Designing an antibody Fv against a Gp4 primase/helicase domain

The target is the N-terminal, bacteriophage T7-like region of an Escherichia coli protein annotated as a Gp4 DNA primase/helicase.

Target sequence: MHTKTNTTHARSYILAVVKAAEGQWPLILPRLVIDVPPVGQGGPCPACGGDDRFTFDDKEGRGTFICRKCPDETDAYYQAGDGLELVRRVASVRFGSPVSTYQAARLVGNVLGIVEATPTQGAI

Starting Fv, with each chain numbered sequentially: VH: EVQLVESGGGLVQPGGSLRLSCAASGFTISEHEMNWVRQAPGKGLEWVSYISQNRRKIYYADSVKGRFTISRDNAKNSLYLQMNSLRAEDTAVYYCARDVFDEYTNQPFGHWGQGTLVTVSS VL: DIQLTQSPSSLSASVGDRVTITCQASQDIGFFLNWYQQKPGKAPKLLIYDENLRHTGVPSRFSGSGSGTDFTFTISSLQPEDIATYYCQQHYSYSHRTFGGGTKVEIK

The site combines the target's N-terminal helix with a stretch running from Phe95 through a loop into the helix bearing Gln103 and Arg106. Initially, heavy-chain Tyr104 lies against the N-terminal helix, heavy-chain Phe101 covers target Pro98 to Ser100, and light-chain aromatics meet target Phe95 and Leu107. All structures and outcomes here are computational predictions, with nothing measured. Each variant is built on the incumbent, the best design so far, and compared with it.

The first variant, light-chain Y49R, is far inferior by the score. This framework tyrosine hydrogen-bonds to target Asn6, and with arginine the complex cannot be placed reliably. A flexible, charged side chain may be a poor substitute for the rigid ring.

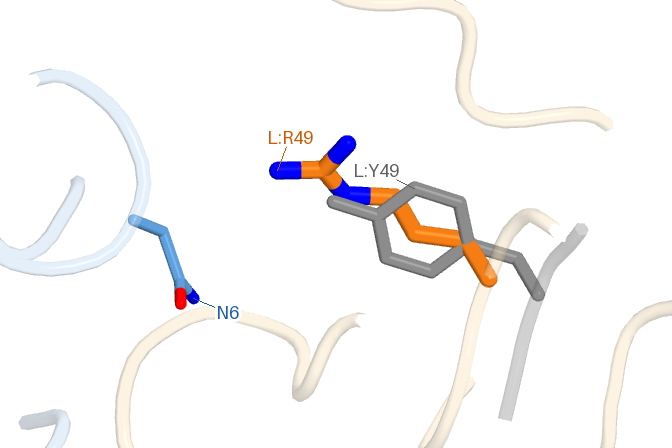
Light-chain Y49R beside target Asn6, with the old side chain gray, the new one orange and target residues blue. Only one of the repeated predictions is pictured each time, with dashes for its possible hydrogen bonds; a bond that most other predictions lack is treated as absent in the text.

With heavy-chain H111M, predicted binding is weaker. Neither residue at this CDR-H3 position keeps a steady hold on the target, so the contacts leave the loss unexplained.

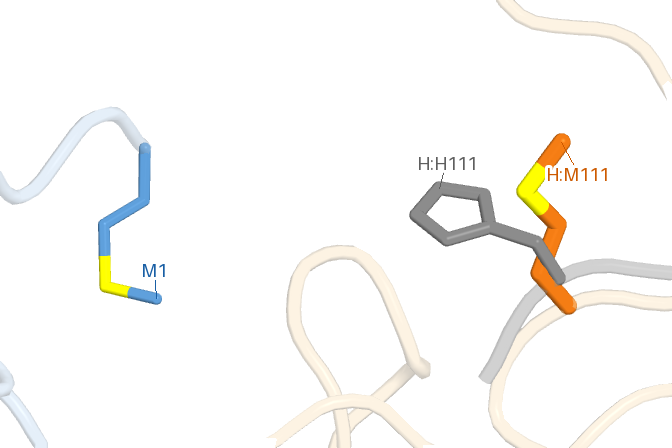
Heavy-chain H111M with target Met1.

Light-chain S95R is predicted to stabilize the complex and becomes the incumbent. The CDR-L3 serine made no lasting contact, and arginine only grazes target Phe95. However, light-chain Tyr94 gains a backbone hydrogen bond with that residue, and heavy-chain Tyr59 settles against target Gly96, suggesting an indirect benefit.

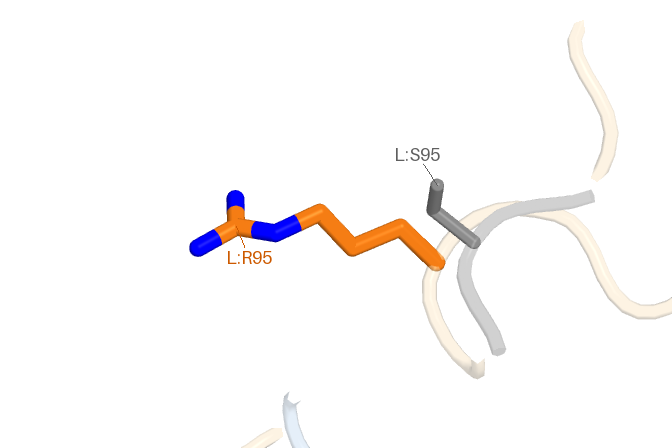
Light-chain S95R, with no target residue near enough to draw.

Combining heavy-chain Y50F and N106E with light-chain Y94R makes predicted binding much weaker. Heavy-chain Tyr50 was peripheral, but Asn106 hydrogen-bonded to target Gln103 and the Pro98 backbone, while light-chain Tyr94 rested on target Ser97. No dependable pose remains. Glutamate cannot donate hydrogen bonds as asparagine does, although any of the mutations could be responsible.

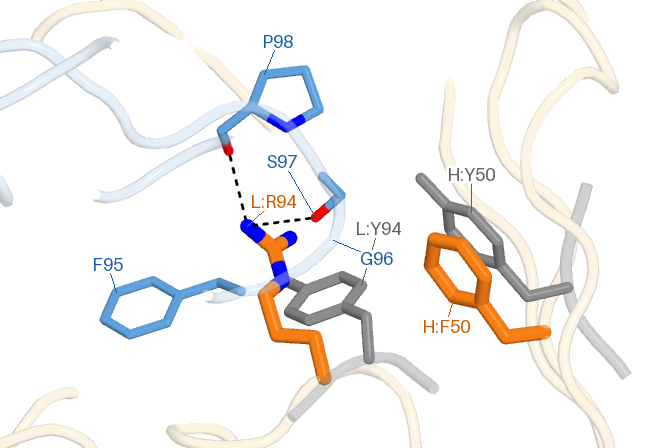
Light-chain Y94R and heavy-chain Y50F with target Phe95 to Pro98.

Light-chain F31D, F32A and Y92V together are predicted to destabilize the complex severely. The original rings in CDR-L1 and CDR-L3 collectively covered target Phe95, Gln103, Arg106 and Leu107. Smaller or charged replacements probably strip away too much nonpolar packing, and the binding arrangement becomes uncertain.

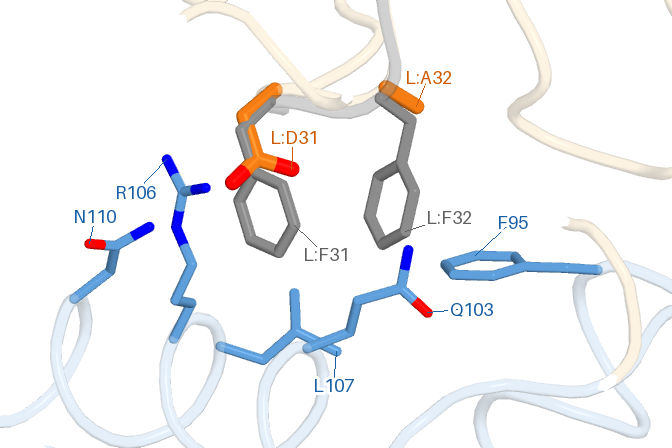
Light-chain F31D and F32A, laid onto the earlier design's pose, with target Phe95, Gln103, Arg106, Leu107 and Asn110.

Heavy-chain T105L proves far inferior by the score. Both residues merely brush target Ser100, but light-chain Phe32 loses its packing against target Leu107. The bulkier leucine may disturb CDR-H3 and its neighbors, though the contacts hardly explain so large a drop.

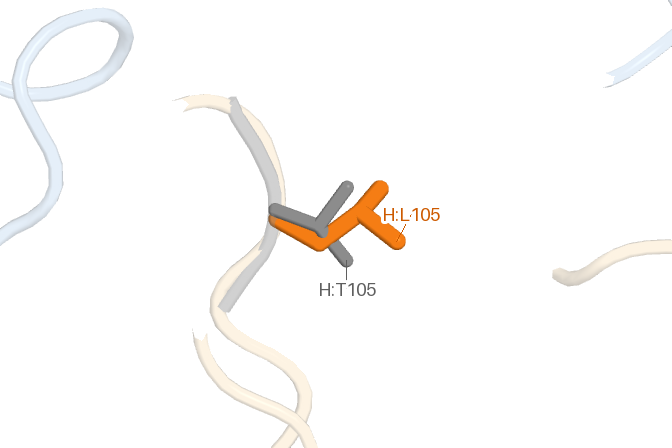
Heavy-chain T105L, with no target residue within drawing range.

Predicted binding is weaker for light-chain Y92A. Tyrosine packed against target Phe95, which alanine scarcely reaches. This single mutation supports the value of a large side chain against the target's ring.

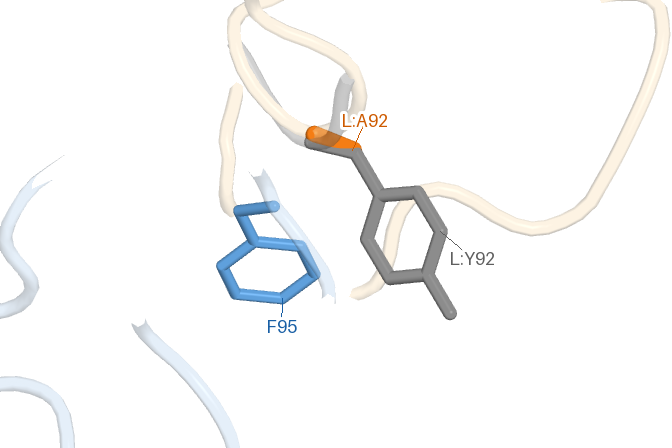
Light-chain Y92A beside target Phe95.

The variant with heavy-chain Y50R and light-chain N52S and R54Y is much inferior by the score. Heavy-chain Arg50 gains a hydrogen bond to the target Gly96 backbone. In CDR-L2, position 52 still only skims target Arg106, while position 54 trades target Gln121 for His2. The pose shifts, and heavy-chain Arg56 and Tyr59 lose their bonds to target Asp75 and Gly96, respectively. The new contacts apparently fail to repay the rearrangement.

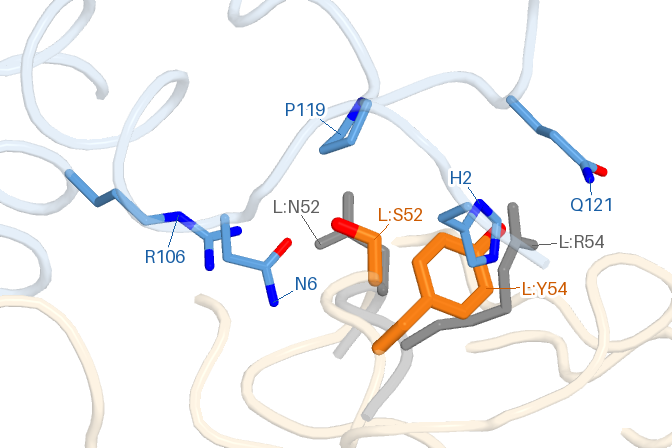
Light-chain R54Y and N52S with target His2, Asn6, Arg106, Pro119 and Gln121.

Heavy-chain R56Y with light-chain H91Y and Y92W gives much weaker predicted binding. Light-chain Trp92 keeps the packing on target Phe95, and Tyr91 turns a faint contact with target Gln103 into a hydrogen bond. However, neutral tyrosine cannot retain the CDR-H2 salt bridge to target Asp75, and light-chain Phe32 leaves target Leu107. Either loss may contribute.

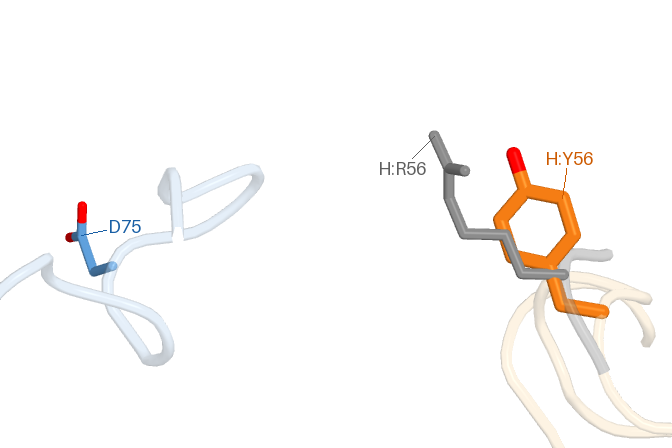
Heavy-chain R56Y beside target Asp75.

Light-chain Y94G is superior by the score and takes over as incumbent. Glycine gives up the packing on target Ser97 but keeps the backbone hydrogen bond with target Phe95. Light-chain Arg95 now hydrogen-bonds to the backbone of target Val93 and Arg94. Added room or flexibility plausibly lets it reach these helix-end carbonyls, natural partners for a positively charged donor.

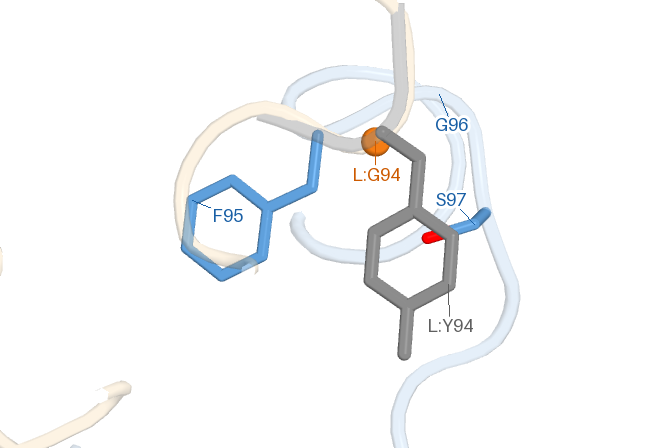
Light-chain Y94G with target Phe95, Gly96 and Ser97.

A large destabilization is predicted for heavy-chain E103L with light-chain S93K and G94R. Heavy-chain Glu103 made backbone hydrogen bonds with target Thr101 and Tyr102, light-chain Gly94 made one with target Phe95, and light-chain Ser93 had little contact. The variant has no trustworthy pose. Both variants carrying light-chain Arg94 fare badly, but neither isolates it.

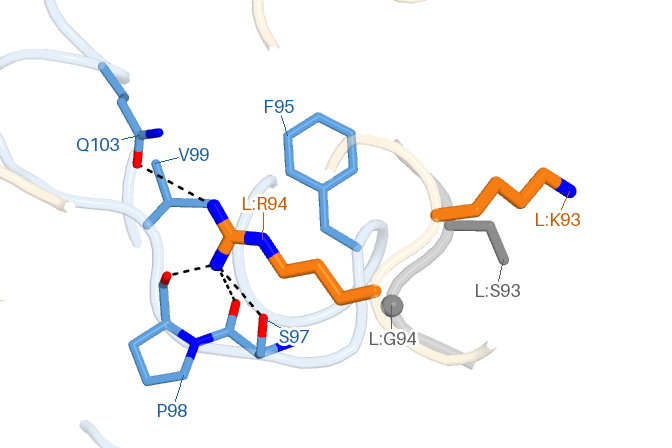
Light-chain G94R and S93K with target Phe95, Ser97, Pro98, Val99 and Gln103.

Light-chain H91N, G94Y and R95H jointly weaken predicted binding. Position 91 remains marginal, and the restored tyrosine packs on target Ser97 again but lacks the backbone bond to target Phe95. The shorter histidine loses arginine's bonds to target Val93 and Arg94. These backbone interactions seem to outweigh small gains in CDR-L2.

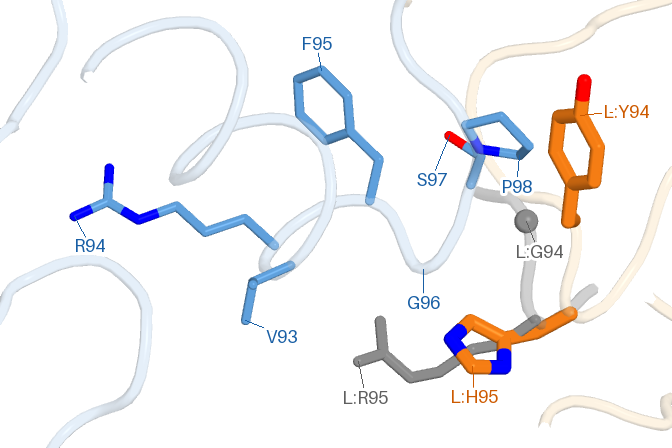
Light-chain G94Y and R95H with target Val93 to Pro98.

Predicted binding is stronger with heavy-chain T105S and light-chain N52F and S93D, and this variant becomes the incumbent. Light-chain Asn52 hardly reached target Arg106, whereas phenylalanine packs against Arg106, Glu116, Thr118 and Pro119, whose nonpolar portions suit a ring. The other mutated positions remain in slight contact. Light-chain Tyr49 and Arg54 gain hydrogen bonds to target Asn6, while heavy-chain Asn106 releases target Gln103. The new ring is the likeliest contributor, but it is not tested alone.

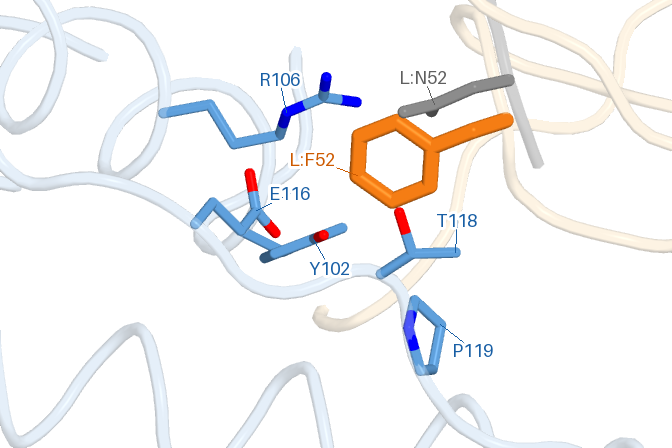
Light-chain N52F with target Tyr102, Arg106, Glu116, Thr118 and Pro119.

Heavy-chain Y50N with light-chain D50N and T56L is predicted to destabilize the complex greatly. Light-chain Asn50 preserves the hydrogen bonds to target Gln103 and Arg106, though it removes a negative charge near that arginine. Light-chain Leu56 adds only glancing contact with target His2 and Thr3. Heavy-chain position 50 loses its light touch on target Ser97 and Pro98, and heavy-chain Tyr59 leaves target Gly96. Lost charge or lost loop support could explain the result.

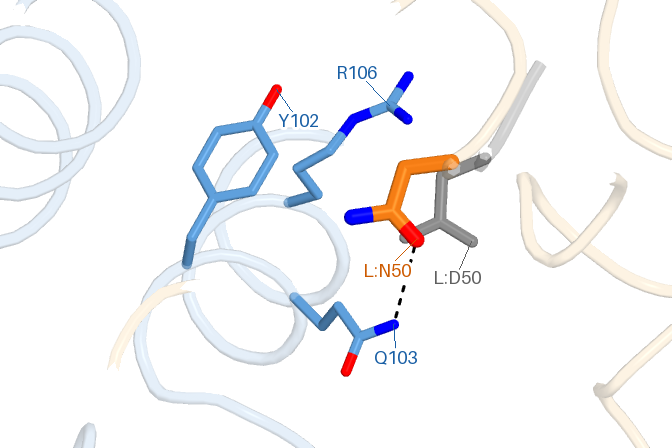
Light-chain D50N with target Tyr102, Gln103 and Arg106.

The best design carries heavy-chain T105S and light-chain N52F, S93D, Y94G and S95R. It is far superior to the start by the score, with a confidently modelled interface.

Final sequence: VH: EVQLVESGGGLVQPGGSLRLSCAASGFTISEHEMNWVRQAPGKGLEWVSYISQNRRKIYYADSVKGRFTISRDNAKNSLYLQMNSLRAEDTAVYYCARDVFDEYSNQPFGHWGQGTLVTVSS VL: DIQLTQSPSSLSASVGDRVTITCQASQDIGFFLNWYQQKPGKAPKLLIYDEFLRHTGVPSRFSGSGSGTDFTFTISSLQPEDIATYYCQQHYDGRHRTFGGGTKVEIK

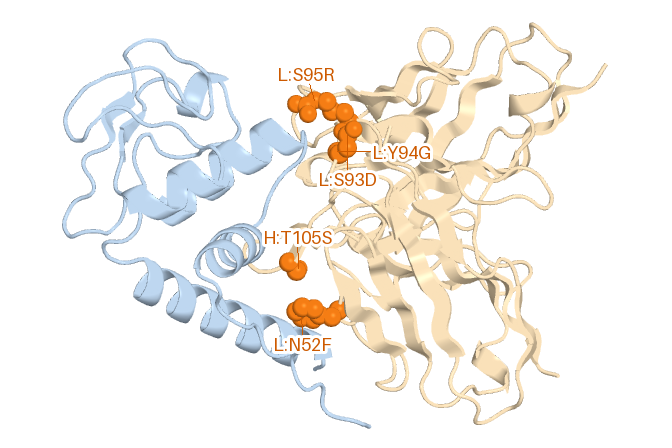
The final complex, with the target pale blue, the binder pale orange and side chains that differ from the start as orange spheres.

For this target, the predictions favor aromatic packing supported by backbone hydrogen bonds. Light-chain Phe31, Phe32 and Tyr92 cover target Leu107 and Phe95, light-chain Phe52 extends toward target Pro119, and heavy-chain Phe101 and Tyr104 cover the Pro98 loop and N-terminal helix, respectively. Light-chain glycine at 94 and arginine at 95 suit the exposed target backbone from Val93 to Gly96, while heavy-chain Tyr59, Glu103 and Asn106 secure the backbone from there to Tyr102. Light-chain Tyr49 supplies a hydroxyl for target Asn6, and acidic light-chain Asp50 and Glu51 complement target Arg106.

The predictions disfavor arginine at light-chain 49, alanine at light-chain 92, leucine at heavy-chain 105 and methionine at heavy-chain 111. Replacing heavy-chain Tyr50 or placing arginine at light-chain 94 also looks risky, although that evidence comes only from combined mutations.